Designing a minibinder against the acetolactate synthase small subunit

The surface covered by this binder lies on the small subunit of a bacterial acetolactate synthase and is mostly helical. One helix presents a tryptophan and a tyrosine, while another presents a leucine and an alanine among polar and charged side chains.

Target sequence: MKKLYTISAFTENSPGVLHRITVMFTRRKINIESLTVSETEKEGTSRFTIVVKVEENLVRTIVKQINRIIEVKAVYAYLDEDLVFKEIAFIRVKSSTPEDRSRVEQHAHWYGAKVVYAEPGSLVLETTGTSDEIKSLLRLLEAHGVEEFIQSGRIAIAKHKNGTPDRRPVITAESEVLS

Starting binder, 74 residues: GLENIAYSMVEVAAMAIKEGESFEEARRAFLEQLEAVMRVARKNGVSEKEVEDFREFAMEQLEKLREAVKRANQ

A model of the two together, with the target as the first chain:
């Protein structure tokens, strides 16, 4: 059974690391649902956040392969229940009349979105939420006309809950010696 | 308000039907959106009574759309 996994890989900043990581997905014809690269609180370390929908055996294989990259310091895989996660989106929506604008603003407020730019005949909204929450707002705004939609990749941080997470592979130097 | 959200949901369904979807396809999408809005409402602290009132109101608007579609096909 395929499930949605978030792979978090911590790496040294080095040219080519991104390519070597993504090849493992491309070679297997795995669609990457989301990919984000960012700095961490530790200088010189980047975090890759990669979302895929695959079977458990495959994600375990991928984690092992990523761990073999010399620049990779640690790699983990998580299910959504083990994470706090969000995306950000911008939506340009028509607001041809004052009544249209008022209705768009009410919908934005309900979803915790805000107007970040206004122009004649349209508004640009900013919203933060899960992909499902963002899609729900986007669908609602279709009544007014969506001119443009831009969505980020996922960012995620692991929860600490009730002991050891089942889906957090720990990669050690001993693993490399044993292979 | 939630009433304005229900009106917008019906407008989206009406647009889909005008673009060629069947009422049943539009109804299925409407129900998915309704579930999503109810989840957001609960997350925002809306009482279960008010959530249920919203669901009933939204379903009434959908039924009015069904009747309008039936009349237009006669």
């Amino acid at each position: 059974m395929k499930k949605l996994y978030t792979i978090s890989a911590f790496t040294e900043n080095s040219p080519g690391v991104l390519h070597r990581i993504t090849v493992m997905f491309t070679r297997r014809k795995i669609n990457i649902e989301s990919l984000t690269v960012s700095e961490t609180e530790k200088e010189g370390t980047s975090r890759f956040t990669i979302v895929v929908k695959v079977e458990e055996n495959l994600v375990r294989t991928i984690v092992k392969q990523i761990n073999r990259i010399i620049e990779v310091k640690a790699v983990y895989a998580y299910l959504d229940e083990d994470l706090v996660f969000k995306e950000i989106a911008f939506i340009r929506v028509k607001s041809s009349t004052p009544e249209d604008r008022s209705r768009v603003e009410q919908h934005a407020h309900w979803y915790g979105a805000k107007v970040v730019y206004a122009e004649p005949g349209s508004l640009v909204l900013e919203t933060t939420g899960t992909s499902d929450e963002i899609k729900s707002l986007l669908r609602l705004l279709e009544a007014h006309g969506v001119e443009e939609f831009i969505q980020s990749g996922r960012i995620a941080i692991a929860k600490h809950k009730n002991g050891t997470p089942d889906r957090r592979p720990v990669i050690t130097a001993e693993s490399e010696v044993l292979s | 308000g939630l009433e304005n959200i229900a009106y917008s949901m019906v407008e989206v369904a009406a647009m889909a039907i005008k673009e060629g979807e069947s009422f049943e396809e539009a109804r299925r999408a409407f129900l998915e959106q309704l579930e999503a809005v109810m989840r957001v409402a609960r997350k925002n602290g809306v009482s279960e009574k008010e959530v249920e009132d919203f669901r009933e109101f939204a379903m009434e608007q959908l039924e009015k759309l069904r009747e309008a579609v039936k009349r237009a096909n006669q």

All structures and outcomes here were predicted by a model, not measured, so real binding may differ.

In the starting model, binder helix 1 ran past the target's R103, Q106, H107, L140 and A143, and helix 2 reached its E133, S136 and R139. Both helices touched target W110. Each round made substitutions in the incumbent, meaning the best design so far, and was judged against it.

1. S8E and Q33S came first. Binder S8, on helix 1, hydrogen-bonded to target H107 and lay against L140, while Q33, on helix 2, hydrogen-bonded to the side chain and backbone of target S136 and leaned on R139. The pair ranked lower and was dropped. The model could not place the variant reliably, so there were no new contacts to interpret.

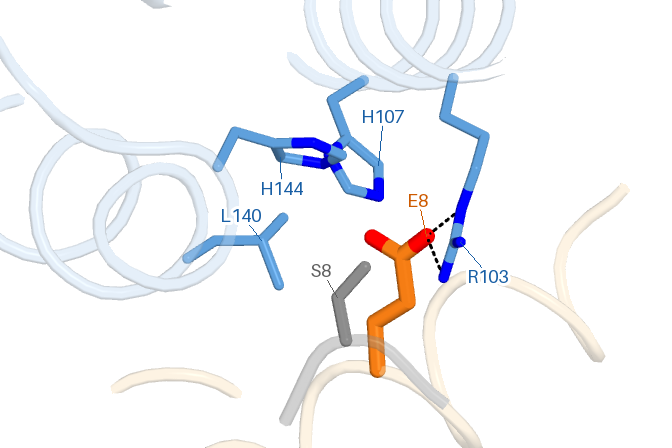
S8E is shown near target R103, H107, L140 and H144, with the old side chain gray, the new one orange and target residues blue. The close-ups each come from a single predicted structure, whose polar contacts are dashed; a bond that most other predictions lack is treated as absent in the text.

2. Q33E was tried alone, putting an acid in place of the amide that met target S136 and R139. It was expected to hurt, and the starting design stayed. No dependable binding mode emerged. Glutamate cannot donate a hydrogen bond as glutamine does, which may have mattered in this early interface.

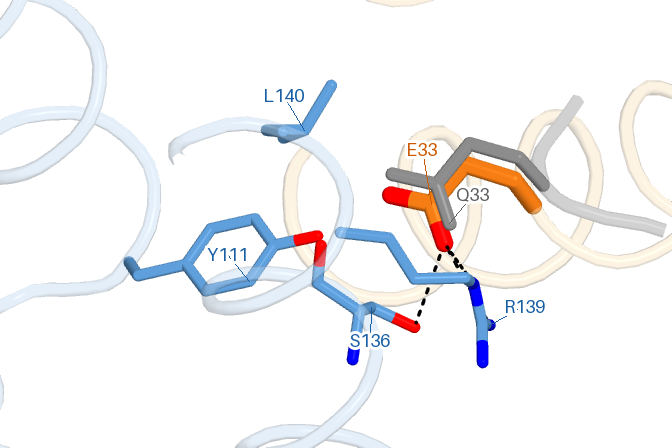
Q33E is shown with target Y111, S136, R139 and L140.

3. I5L and N44R altered both helices around target W110. Binder I5 rested on that ring and on target L140, and N44 hydrogen-bonded to the W110 backbone. This variant ranked below the incumbent. Its placement was too uncertain to say which substitution was responsible.

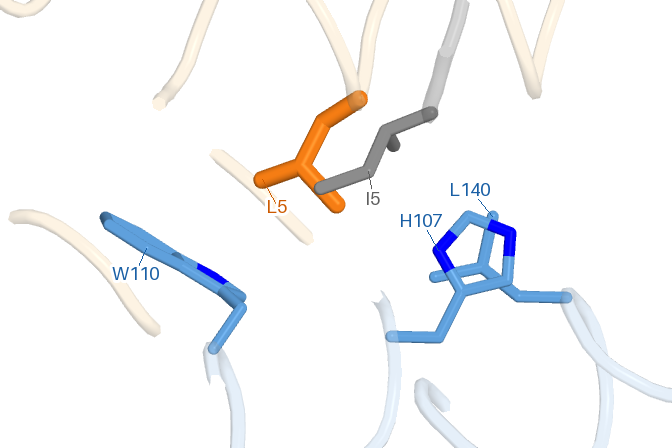
I5L is shown with target H107, W110 and L140.

4. E11D shortened the helix 1 acid that paired with target R103, and E32Q neutralized the helix 2 acid that paired with target R139. Together they were expected to hurt and were discarded. Weakened salt bridges were a possible cause, but there was no trustworthy complex in which to check.

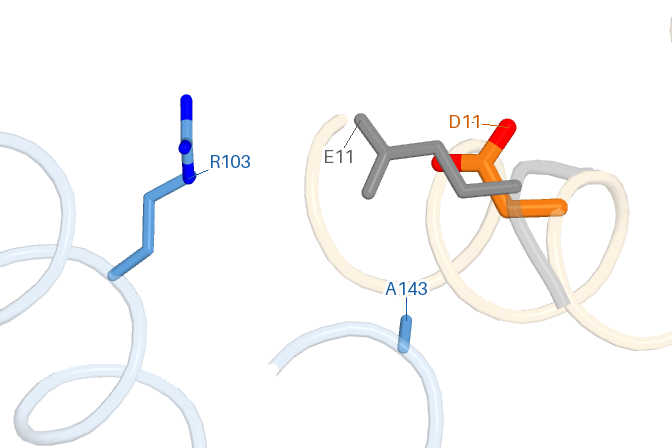
E11D is shown with target R103 and A143.

5. I5M and S8T changed helix 1, where I5 touched target W110 and L140, and S8 met target H107 and L140. The design ranked higher and became the incumbent. M5 stayed on W110, though it left L140. T8 kept the serine's contacts, nestled against H107 and added a hydrogen bond to target R103, while binder E11 gained contact with target A143. Threonine probably offered extra packing without giving up the hydroxyl, although its share could not be separated from the methionine's.

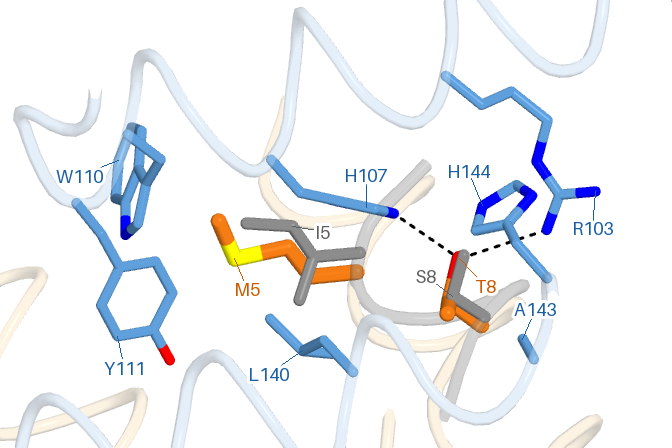
S8T and I5M are shown with target residues including R103, H107, W110 and L140.

6. T8N replaced that threonine beside target R103, H107 and L140, and E32Y removed the acid paired with target R139. The result ranked far lower and could not be positioned with any certainty. Losing the threonine's compact fit, the salt bridge or both may have been the cause.

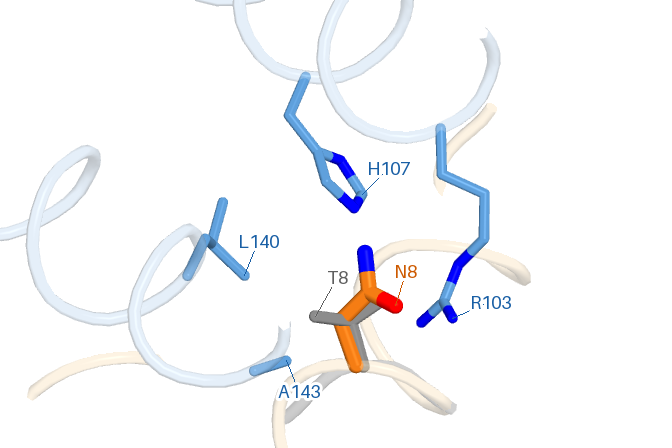
T8N is overlaid on the earlier design's pose, with target R103, H107, L140 and A143.

7. A41L enlarged a helix 2 alanine that only grazed target W110. It was expected to help and was carried forward. L41 sat against the tryptophan, suggesting that a larger hydrophobic side chain covered ring surface that alanine could not reach. Elsewhere, binder M5 met target L140, V40 met E133, and N44 hydrogen-bonded to the Y111 backbone, while binder E11 left A143.

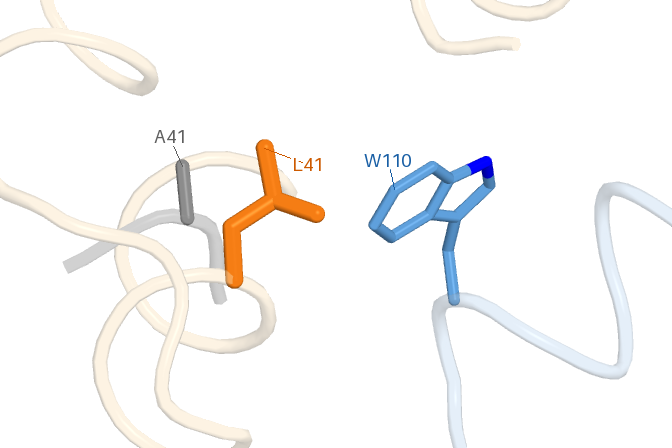
A41L is shown with target W110.

8. M9L, V12L and Q33E came together. On helix 1, M9 brushed target L140 and V12 touched A143, while Q33 still engaged S136 and R139. The ranking was essentially unchanged, so the incumbent stayed. L9 settled on L140, L12 reached target E142 as well as A143, and E33 formed a salt bridge with R139 while hydrogen-bonding to S136. The bond to the S136 backbone and T8's packing against target H107 were lost, so gains and losses may have cancelled. Unlike in round 2, glutamate at 33 was tolerated in this setting.

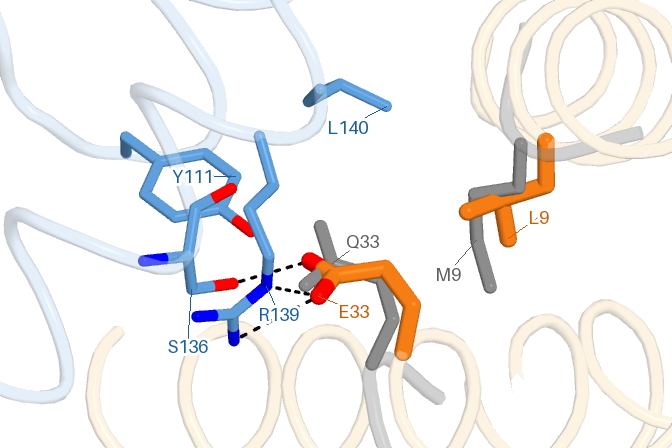
Q33E and M9L are shown with target Y111, S136, R139 and L140.

9. K43Q removed a helix 2 charge that paired with target E133 but also sat near the positive target K86. It ranked about level and was not kept. Q43 hydrogen-bonded to E133, binder R39 formed a salt bridge with that acid, and binder Q33 traded a hydrogen bond to S136 for one to R139. Relief from repulsion, along with R39 stepping in, plausibly offset the lost pairing.

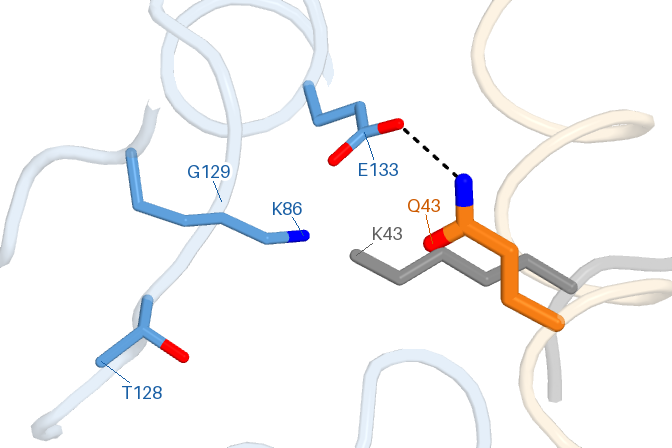
K43Q is shown with target K86, T128, G129 and E133.

10. A16E and A36I replaced two alanines. A16, on helix 1, had no consistent contact, and A36, on helix 2, just reached target S136. This pair ranked higher and gave a new incumbent. E16 formed a salt bridge with target R139 despite lying near the acidic E142, and I36 covered target D132, E133 and S136. Binder R39 also paired with D132 and V12 met L140, although N44 lost its bond to the Y111 backbone. Either substitution could have helped by engaging surface beyond alanine's reach.

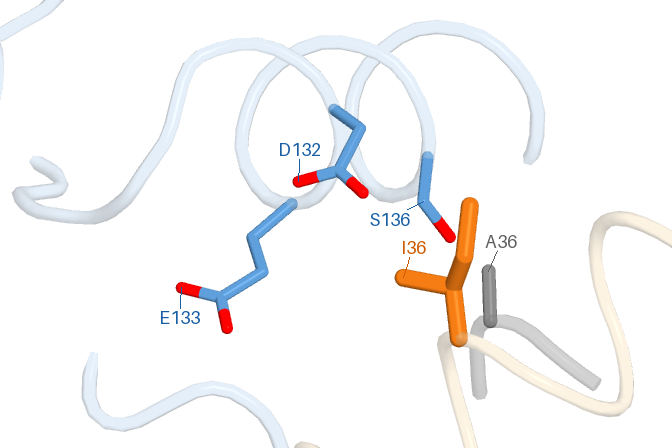
A36I is shown with target D132, E133 and S136.

11. M15N, I36F and R39H were combined. M15, on helix 1, lay against target A143. On helix 2, I36 covered target D132, E133 and S136, and R39 formed salt bridges with both acids. The set was expected to hurt a great deal. N15 made no lasting contact, F36 missed E133, and H39 touched and hydrogen-bonded to E133 without any salt bridge. Lost packing and lost charge pairing probably added up.

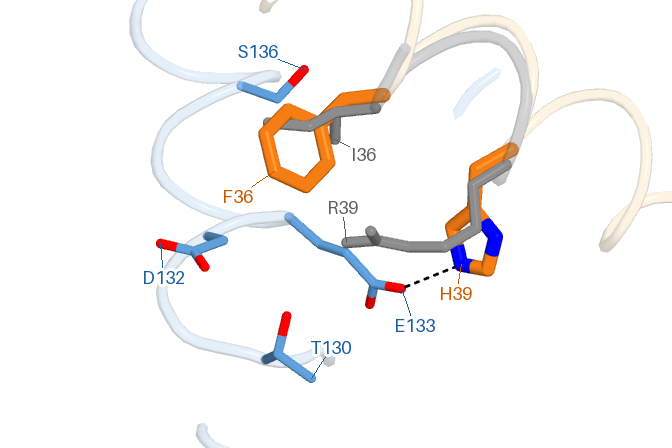
I36F and R39H are shown with target T130, D132, E133 and S136.

12. M15I and R39H again changed the methionine on target A143 and the arginine on D132 and E133, this time leaving I36 in place. The variant ranked lower. I15 fell out of contact, binder V12 left target L140, and H39 had only a hydrogen bond to E133. Isoleucine may have lacked methionine's reach, and the shorter, mostly neutral histidine was probably a poor stand-in for arginine.

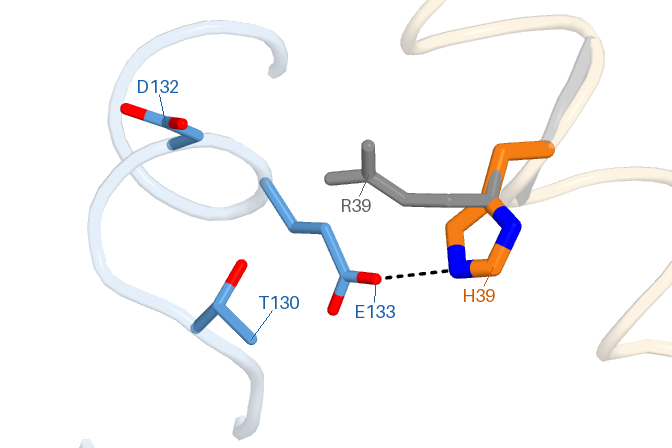
R39H is shown with target T130, D132 and E133.

13. E21M changed a binder loop residue with no regular contact with the target. It made no appreciable difference, and the incumbent remained. Binder N44 regained its bond to the target Y111 backbone, but M21 stayed clear of the interface, which likely explained the neutral result.

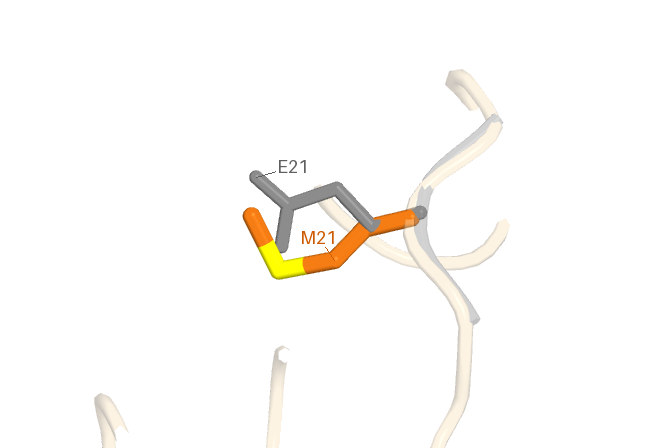
E21M is shown with no target residue near enough to draw.

14. E11I, Q33N and L65F spanned all three helices. E11 paired with target R103, Q33 hydrogen-bonded to target S136 and R139, and L65, on helix 3, was outside the interface. The combination ranked higher and took over as incumbent. I11 only skimmed target A143, N33 kept a hydrogen bond to S136 and contact with R139, and F65 did not engage the target. Binder N44 bonded to the Y111 backbone again, while the links from positions 8 and 11 to R103 disappeared. These contacts did not readily explain the gain.

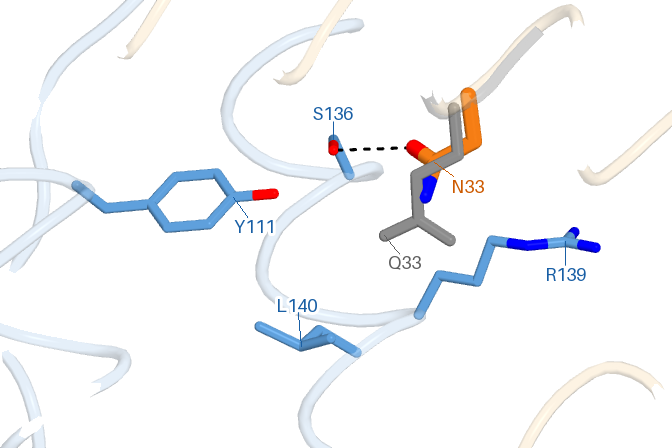
Q33N is shown with target Y111, S136, R139 and L140.

15. N4S and I11H altered helix 1, where N4 hydrogen-bonded to target Q106 and I11 lightly touched A143. They were expected to hurt and were set aside. H11 made fuller contact with A143, but S4 merely brushed target Q106 and H107. Serine was probably too short to preserve the hydrogen bond, though histidine may have carried its own cost.

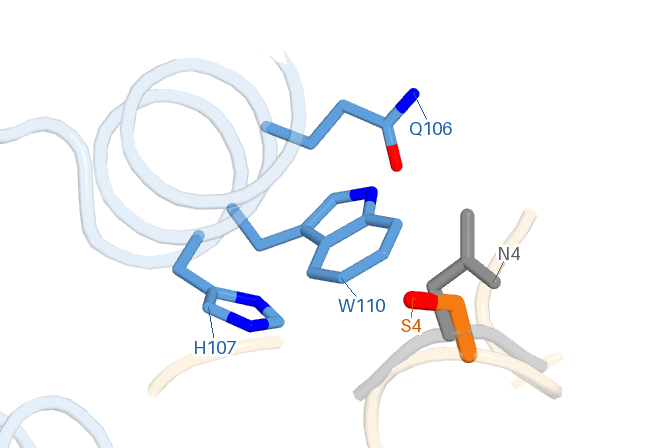
N4S is shown with target Q106, H107 and W110.

16. M15L changed the residue lying across target E142 and A143, and N33M changed the one that hydrogen-bonded to S136 and touched R139. This design ranked below the incumbent. L15 scarcely reached its partners, and M33 rested on target R139 and L140 without bonding to S136. New contacts from binder M5 to H107 and from the binder A29 backbone to R139 apparently did not compensate.

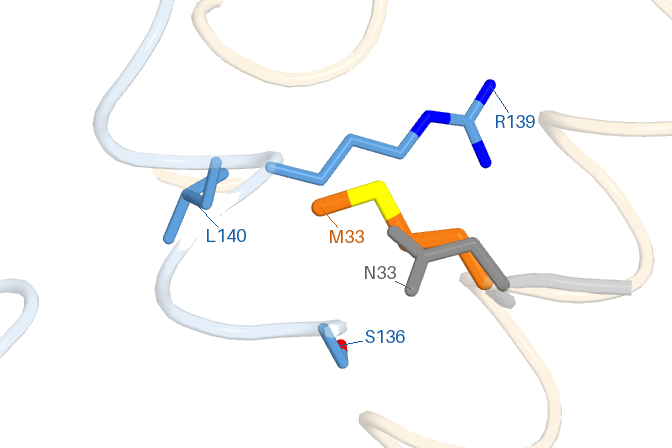
N33M is shown with target S136, R139 and L140.

17. V12Y, I36M and R39S were made together. V12 sat on target R139 and L140, I36 covered D132, E133 and S136, and R39 paired with those acids. The variant ranked far lower. M36 kept the same partners, but S39 lost contact, Y12 shifted from L140 to target E142, and binder E16 lost its salt bridge to R139. The bulky tyrosine may have disrupted that pairing, compounding the loss of the binder's arginine.

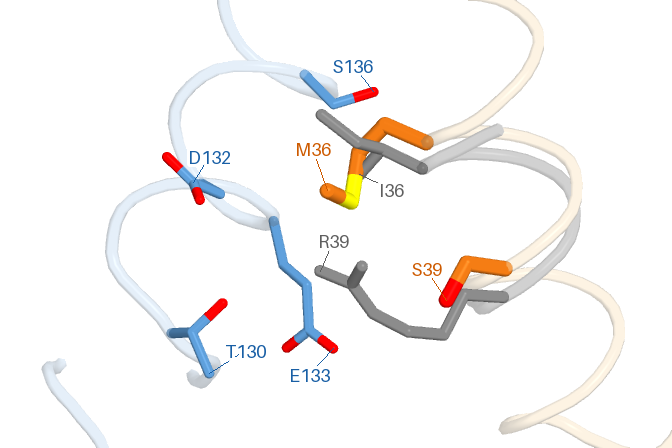
I36M and R39S are shown with target T130, D132, E133 and S136.

18. E16D shortened the acid paired with target R139, and R39F put a ring in place of the arginine on D132 and E133. The pair was expected to hurt and was not adopted. D16 kept its salt bridge, whereas F39 only leaned on E133, making the lost positive charge the likelier cause.

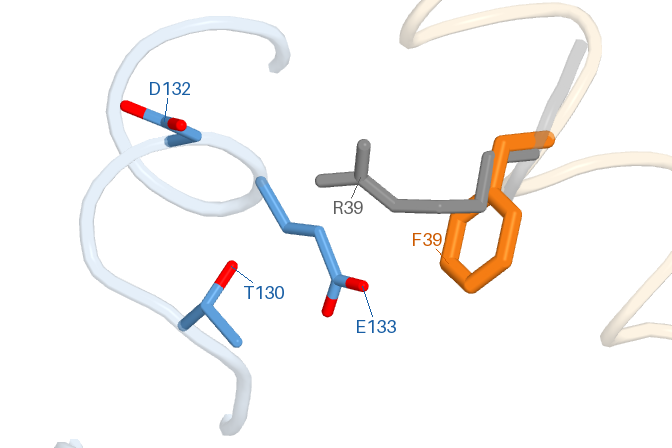
R39F is shown with target T130, D132 and E133.

The best design overall came from round 14 and carried I5M, S8T, E11I, A16E, Q33N, A36I, A41L and L65F. It ranked far higher than the start, and its interface was predicted with confidence.

Final sequence: GLENMAYTMVIVAAMEIKEGESFEEARRAFLENLEIVMRVLRKNGVSEKEVEDFREFAMEQLEKFREAVKRANQ

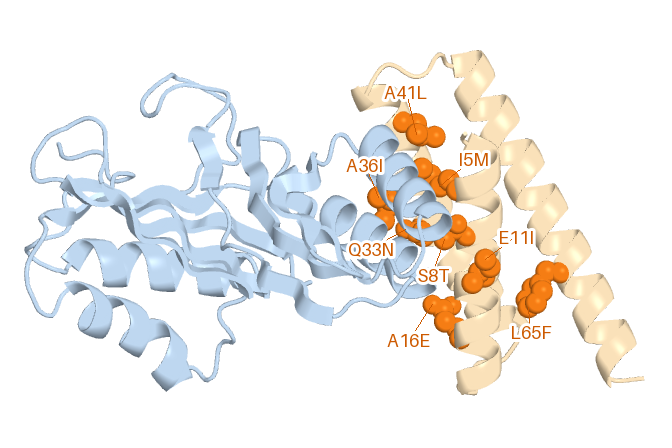
The final complex is shown with the target pale blue, the binder pale orange and side chains that differ from the start as orange spheres.

The predictions favored a hydrophobic collar around target W110, made of binder L2, M5, L41 and V46, with V40 on neighboring Y111. A41L was the only substitution that raised the ranking by itself. Small polar side chains supplied the hydrogen bonds: binder N4 to Q106, T8 to H107, N33 to S136, and N44 to the backbone of W110 and Y111.

Along the target's other helix, the predictions favored aliphatic packing flanked by complementary charges. Binder V12 covered R139 and L140, the long M15 reached E142 and A143, and I36 lay over D132, E133 and S136. An acid at binder position 16 paired with R139, and arginine at 39 paired with D132 and E133. Every variant lacking that arginine ranked lower, although each carried other substitutions. With the same caveat, the predictions argued against aromatics at binder positions 12 and 36, shorter side chains at 4 and 15, glutamate or asparagine at 8, and methionine at 33.